# Fitting a nanobody to an archaeal toxin

How can a binder cover exposed hydrophobic side chains while accommodating the lysines, arginine and bare backbone beside them? That is the problem posed by this site on an archaeal cytotoxic translational repressor from a toxin-antitoxin stability system. Every structure and binding outcome here is computed rather than measured.

Target: MKMLPAKVISVDELDKDFRVLRRIGLENDFETFKQAVSVEPTRLSGIVRLQGIGEEFYPVYKARKFRCKALNRGGNSGIRVIYTYNPSINEVLIIEIYYKEDKENNDMQRAKKYAIKKN

Starting nanobody: QVQLQESGGGLVQAGGSLRLSCAASGSLSNVLTMGWYRQAPGKQRELVAAIGSAGDTSYANSVKGRFTISRDNAANTVYLQMNSLKPEDTAVYYCNVLKDEGGYGFDSYWGQGTQVTVSS

Structure prediction before any mutation:
């Protein structure tokens, strides 16, 4: 079966994340990341599965490989993207984007809020 | 770096055919997809067709059954055969390559575009 690349959407709180990150100027880099995750939503290189979400939910991933041209450190830029994938509708949901220099870990409460129950 | 050169665009009557080519050169290891996007005036750029590293293909609903993407791996060239063209297909068509650059992250490369104009 031929599949279209996944649709990529974002949670409302992502606007706040981008306001915090405005100084870095990563909007074009985020478009490239969205293209990559849409093609490889569960096999993207550089992702790890978040622990503590619960086995009744589809995995929530942390992508640790994000090229940010303004930071000029290649894929190990320190930018982290949290997302999950709904296979029922072939859709990636971007939950959070943050810079590890600004905070050590993702917002686990937000990750749990947006985790998607398996059918 | 990847360089992309599109060719094959032009003016064609409705119902006609065109074949677009995109020759890719430069560092072509770890390509995730190659494909075609298009942008009509006043519209956002949209995916037309893509081919993945395993040869799997995907198409926009508006072109299914009329367009065929293919790839010649030896020539690093991707093709878009466009049949049964409609005025609605009028747009600038862009070749795209998406790469996993390893430690450098993901990167997306675009050609300069080729105009396709379909007259009634």
């Amino acid at each position: 079966m031929k599949m279209l690349p996944a649709k990529v959407i974002s949670v409302d709180e992502l606007d706040k994340d981008f306001r915090v990150l405005r100084r870095i100027g990563l909007e074009n880099d985020f478009e490239t990341f969205k293209q990559a995750v849409s093609v490889e939503p569960t096999r993207l290189s550089g992702i790890v599965r978040l622990q503590g979400i619960g086995e009744e939910f589809y995995p929530v991933y942390k992508a640790r490989k994000f090229r940010c041209k303004a930071l000029n450190r290649g894929g190990n830029s320190g930018i982290r993207v949290i997302y999950t994938y709904n296979p029922s509708i072939n859709e990636v949901l971007i939950i959070e984007i943050y810079y590890k220099e600004d905070k050590e870990n993702n917002d686990m409460q937000r990750a749990k809020k947006y985790a998607i129950k398996k059918n | 770096q990847v360089q992309l050169q599109e060719s094959g665009g032009g003016l064609v009557q409705a119902g006609g055919s065109l074949r677009l080519s995109c020759a890719a050169s430069g560092s072509l290891s770890n390509v995730l997809t190659m494909g075609w996007y298009r942008q009509a005036p006043g519209k956002q750029r949209e995916l037309v067709a893509a081919i993945g590293s395993a040869g799997d293909t995907s198409y926009a609903n508006s072109v299914k059954g009329r367009f065929t993407i293919s790839r010649d791996n030896a020539a690093n060239t991707v093709y878009l055969q466009m049949n049964s063209l409609k005025p609605e297909d009028t747009a600038v068509y862009y070749c795209n390559v998406l790469k996993d650059e390893g430690g450098y992250g993901f990167d997306s490369y675009w050609g300069q575009g080729t105009q396709v104009t379909v007259s009634s």

Numbering runs sequentially along each chain, without an antibody scheme. All mutations are in the binder. Each mutant is built on and compared with the current lead, initially the starting nanobody, which stays in place unless a replacement is named.

## CDR3 and the surrounding interface

True or false: G102L with G105I would cost the binder some binding.

Prediction: True, binding is lost. In CDR3, G102's backbone hydrogen bond to target K65 disappears, and both new side chains only graze the target. Binder D100 loses target S45 and K65, while binder G103 switches from target G75 to S45. The added bulk may rearrange the loop, though neither mutation is tested alone.

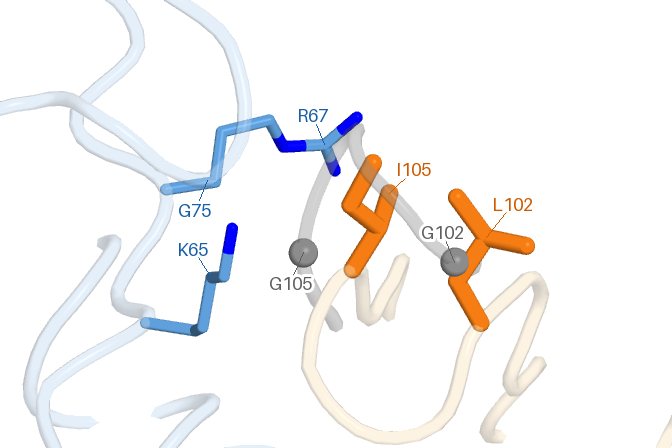
G102L and G105I near target K65, R67 and G75, with old side chains gray, new ones orange and target residues blue. Dashes in these pictures mark polar contacts in a single prediction; some don't hold up in repeat predictions, and the text doesn't count them.

In which direction, if any, does G102E move binding?

Prediction: Neither direction. The backbone bond to target K65 goes, and the glutamate finds no lasting partner despite the positive charge nearby. That bond appears dispensable.

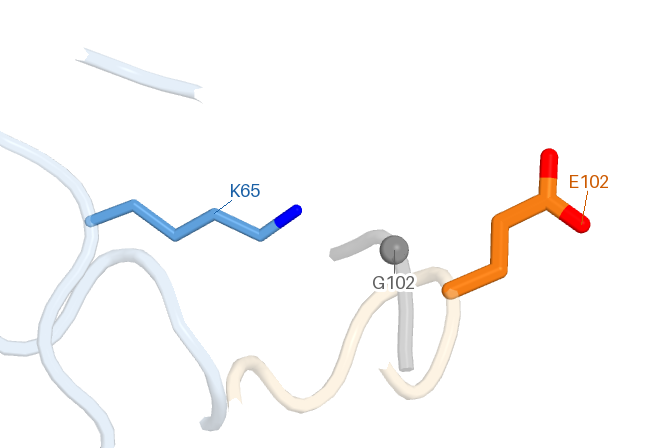
G102E beside target K65.

Does S58W with F106D strengthen or weaken binding?

Prediction: It weakens binding greatly, leaving no reliable docked structure. In the lead, CDR2's S58 rests against target L4, and CDR3's F106 lies on target A36, L44 and K65. Replacing that ring with a charge is plausibly costly, but tryptophan could also crowd its site.

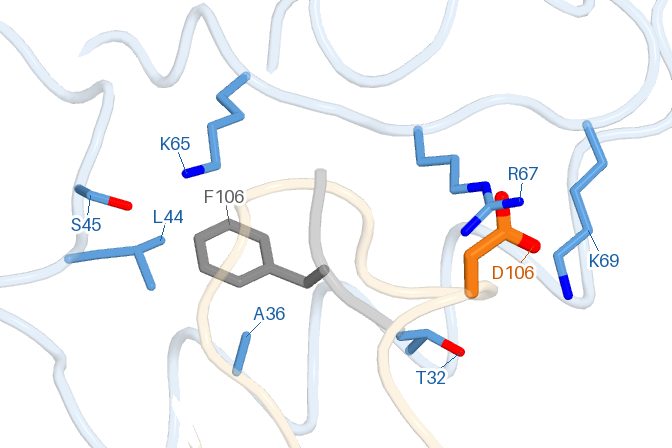
F106D laid onto the earlier design's pose, near target A36, L44 and K65.

Does S108T bind less well than the current lead?

Prediction: Yes, less well. CDR3's serine hydrogen-bonds to target Q35, whereas threonine leans on target T32 instead. Its extra methyl group may keep the hydroxyl from lining up.

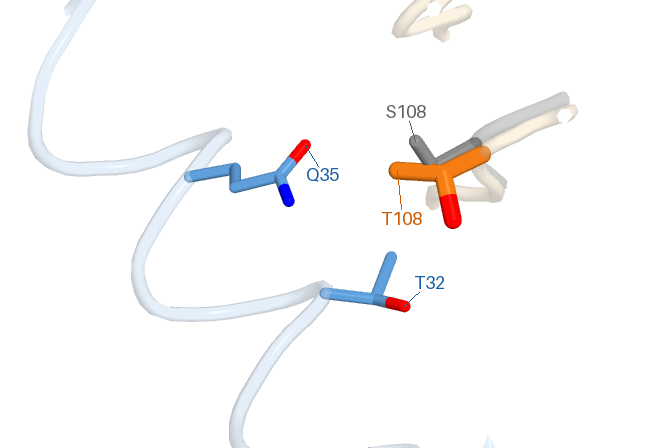
S108T with target T32 and Q35.

Could you tell me whether D107E loses or gains affinity?

Prediction: It gains affinity and becomes the current lead. Both acids form salt bridges from CDR3 to target R67 and K69. Binder F106 now also reaches target S45, while binder D100 loses its hydrogen bond there. The longer side chain may let the loop settle more comfortably.

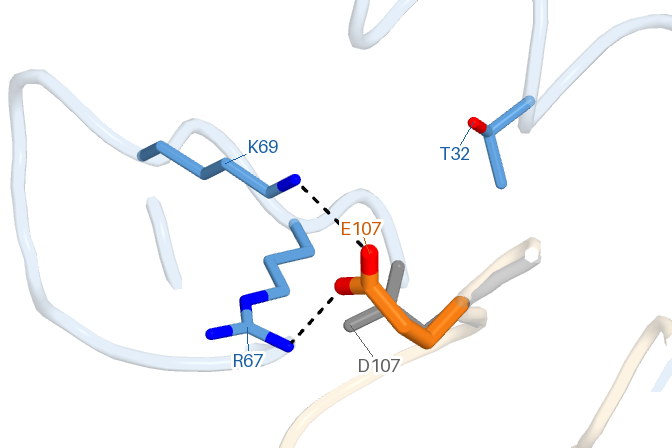
D107E with target T32, R67 and K69.

## The target's N-terminus, helices and loops

How would S58A change the interaction?

Prediction: It likely wouldn't. In the current lead, serine hydrogen-bonds to the backbone of target L4. Alanine instead nestles against target M1 and L4, and binder T33, A50 and D56 also pick up M1. These contacts may offset the missing hydroxyl.

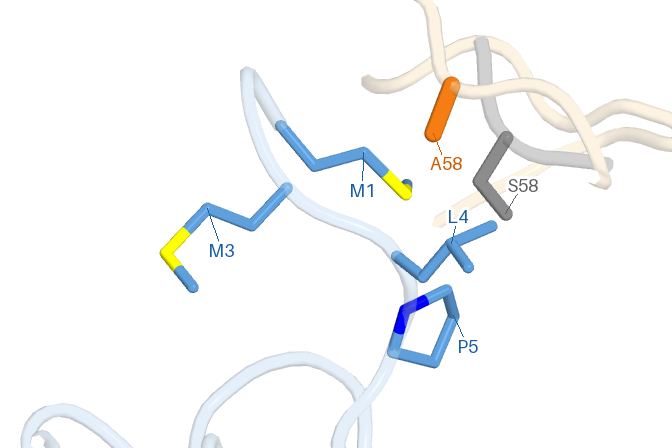
S58A among target M1, M3, L4 and P5.

True or false: G103N with S108N would cost some binding.

Prediction: True, binding falls. N103 keeps the backbone bond to target G75, and N108 hydrogen-bonds to target T32 as well as Q35, but binder F106 loses target S45. An additional hydrogen bond is no guarantee of improvement, and the two mutations' effects cannot be separated.

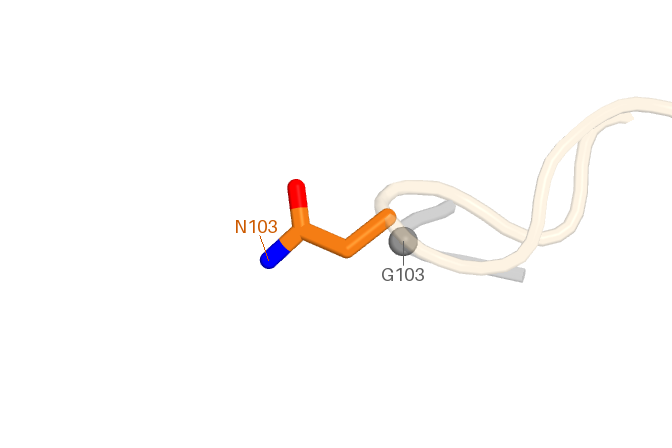
G103N, with no target residue close enough to draw.

Which way, if any, does L98D move binding?

Prediction: Sharply downward, with no dependable model of the complex. CDR3's leucine sits against target Q35 and A36 on a helix. Aspartate probably fails because it removes that nonpolar cover and would have to shed water without a charged partner.

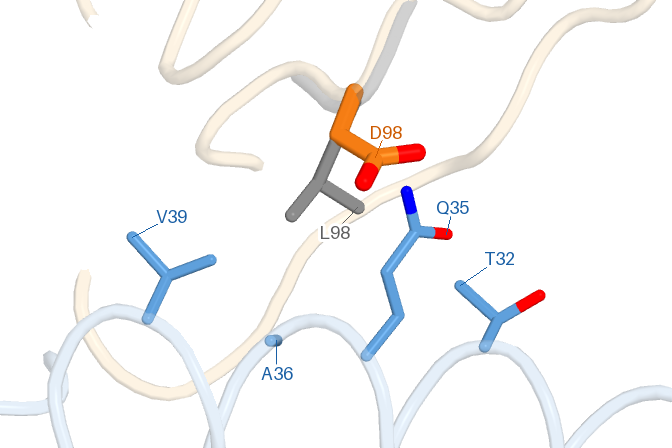
L98D laid onto the earlier design's pose, near target Q35, A36 and V39.

Does D56W strengthen or weaken binding?

Prediction: Neither; binding stays about the same. CDR2's aspartate only brushes target K2 and L4. Tryptophan lies against target P5 and V39, and binder L32 also reaches V39, yet the added hydrophobic contact brings no net benefit.

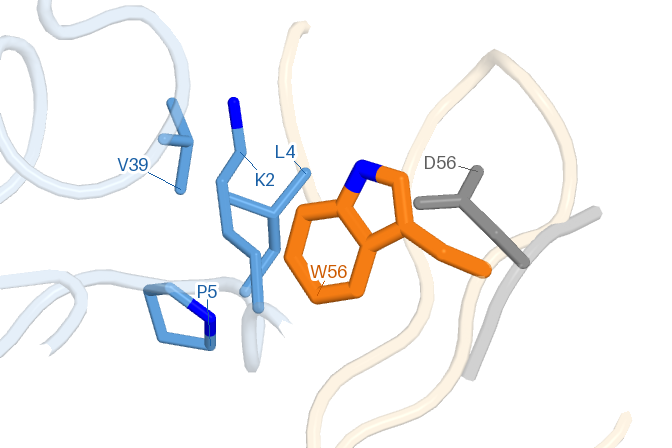
D56W with target K2, L4, P5 and V39.

Does E107G bind less well than the current lead?

Prediction: No, about as well. Glycine gives up the salt bridges to target R67 and K69, but binder E101 takes over R67 and binder D100 regains target S45. Binder L98 and F106 each lose some packing. Neighbouring acids seem able to compensate, so glutamate's earlier advantage need not reflect charge alone.

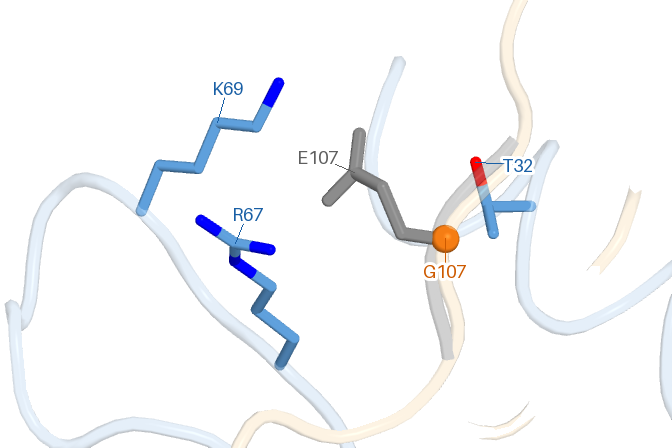
E107G near target T32, R67 and K69.

Does D56F lose or gain affinity?

Prediction: It loses affinity. Phenylalanine trades the faint contacts with target K2 and L4 for packing on M3, P5 and V39, while distant binder F106 loses target S45. The contacts do not clearly explain why this ring fares worse than tryptophan.

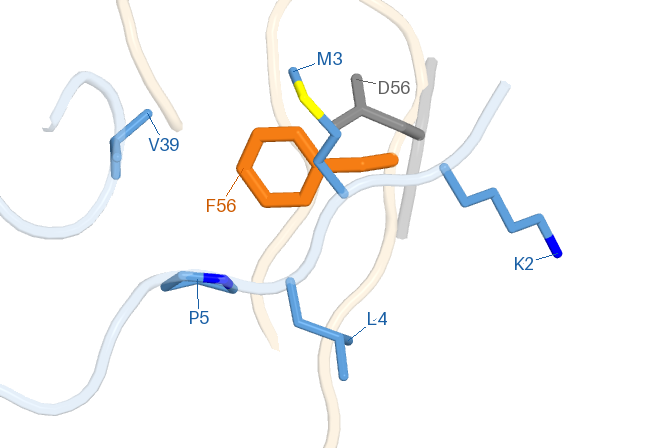
D56F with target M3, P5 and V39.

## Where the three binder loops meet the target

How would T33M with G103P change the interaction?

Prediction: It would strengthen it, and both mutations pass into the current lead. In CDR1, threonine touches target V39, whereas methionine reaches Q35 too. Proline preserves CDR3's backbone bond to target G75. Fuller packing, a stiffer loop or both could be responsible.

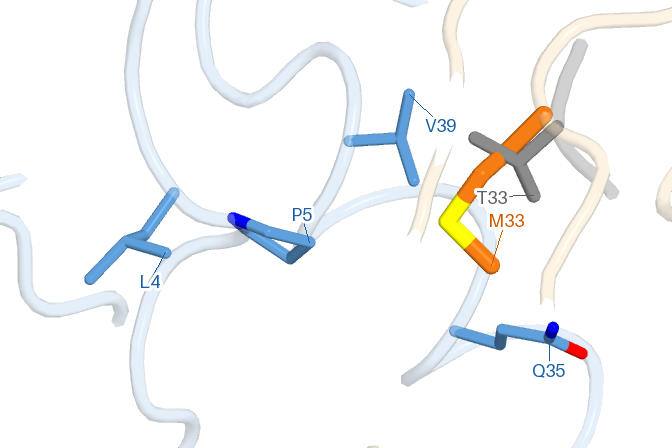
T33M with target L4, P5, Q35 and V39.

True or false: G52Y would cost some binding.

Prediction: False; binding improves, making this mutant the current lead. CDR2's glycine has no stable contact, while tyrosine fits against target K2 and V39. Binder T57 gains a backbone-to-backbone hydrogen bond with K2, and binder L98 reaches V39. The ring probably fills a gap and steadies the target's N-terminus.

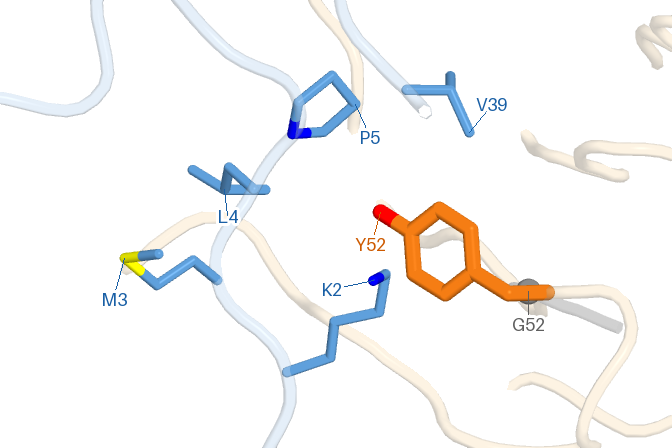
G52Y with target K2, P5 and V39.

In which direction, if any, does D56S move binding?

Prediction: There is no clear shift. In this lead, aspartate lies against target K2, which serine scarcely reaches. Neither that contact nor the negative charge seems to contribute much.

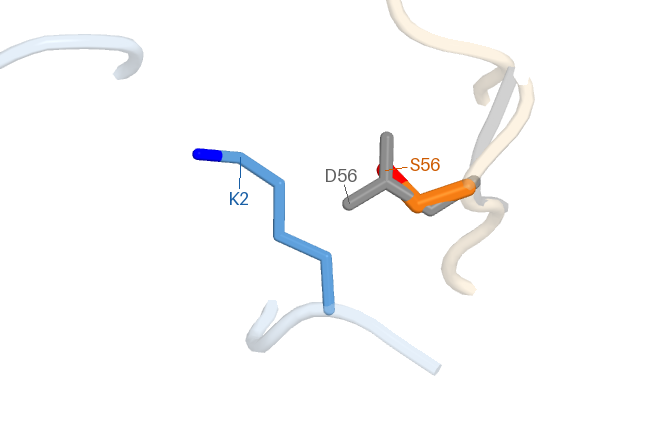
D56S beside target K2.

Does Y52L with Y104L strengthen or weaken binding?

Prediction: It weakens binding severely. L52 keeps target V39 but loses K2, as do binder D56 and T57. In CDR3, L104 abandons the backbone bond to target G75 for one to R67, and packs against target G46, I47, A63 and K65. Disturbing both regions apparently outweighs the new packing, though each mutation's share is unknown.

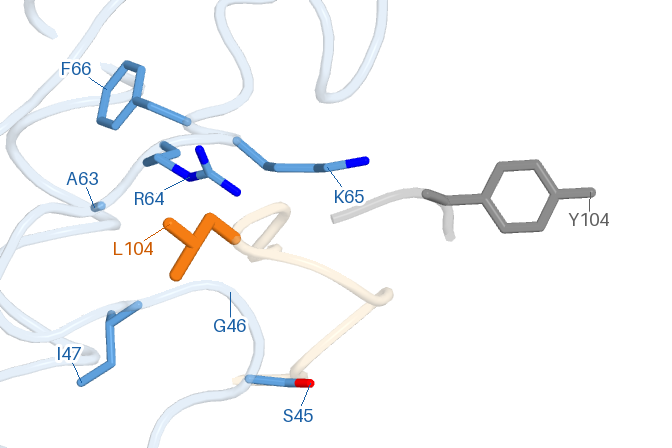
Y104L near target G46, I47, A63 and K65, with the old binder laid onto the new pose.

Does T57L bind less well than the current lead?

Prediction: No, about as well. The backbone bond from CDR2 to target K2 survives, as suits an interaction that needs no particular side chain. Binder L98 loses target V39 without evident cost.

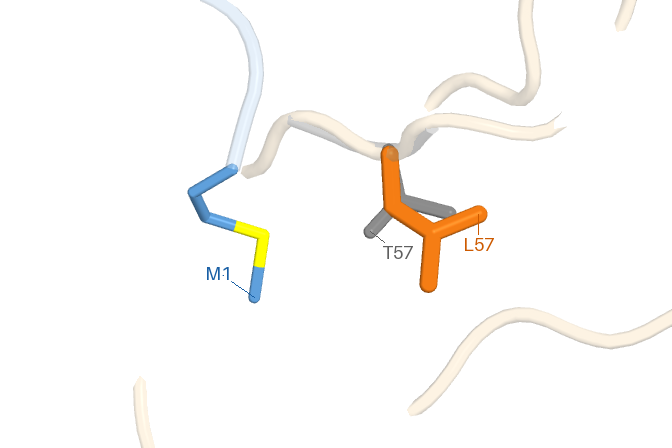
T57L near target M1.

## What this target wants from a binder

The best design carries T33M, G52Y, G103P and D107E. It is predicted to bind far better than the starting nanobody, with a confidently modelled interface.

Final nanobody: QVQLQESGGGLVQAGGSLRLSCAASGSLSNVLMMGWYRQAPGKQRELVAAIYSAGDTSYANSVKGRFTISRDNAANTVYLQMNSLKPEDTAVYYCNVLKDEGPYGFESYWGQGTQVTVSS

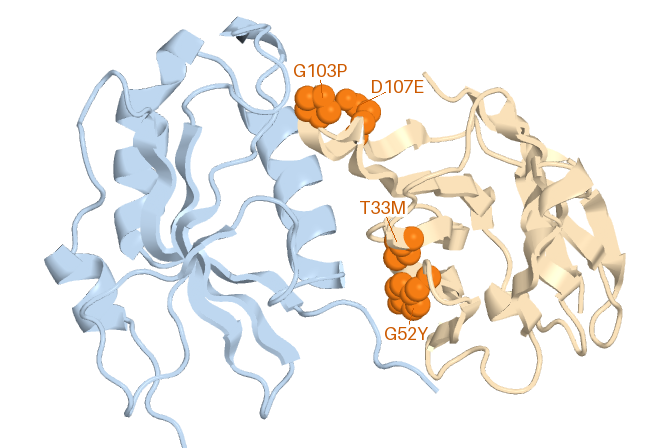
The final complex, with the target pale blue, the binder pale orange and side chains that differ from the start as orange spheres.

The predictions favor nonpolar cover over target A36, V39 and L44, supplied by binder L98, F106 and M33, together with tyrosine at 52 spanning target V39 and K2. Target Q35 takes hydrogen bonds from binder Y37, N96 and S108, with serine the preferred residue among those tried at 108.

At the basic patch, binder D100 pairs with target K65 and E107 with R67 and K69. Glutamate is favored over aspartate at 107, although glycine does about as well. Backbone bonds join binder P103 and Y104 to target G75, and binder T57 to target K2. Positions 56 to 58 tolerate some variation.

The predictions argue against aspartate at 98, threonine at 108 and phenylalanine at 56. They also discourage, on the evidence of double mutants only, a charge at 106, bulk at both 102 and 105, and replacing the tyrosines at 52 and 104 with leucine.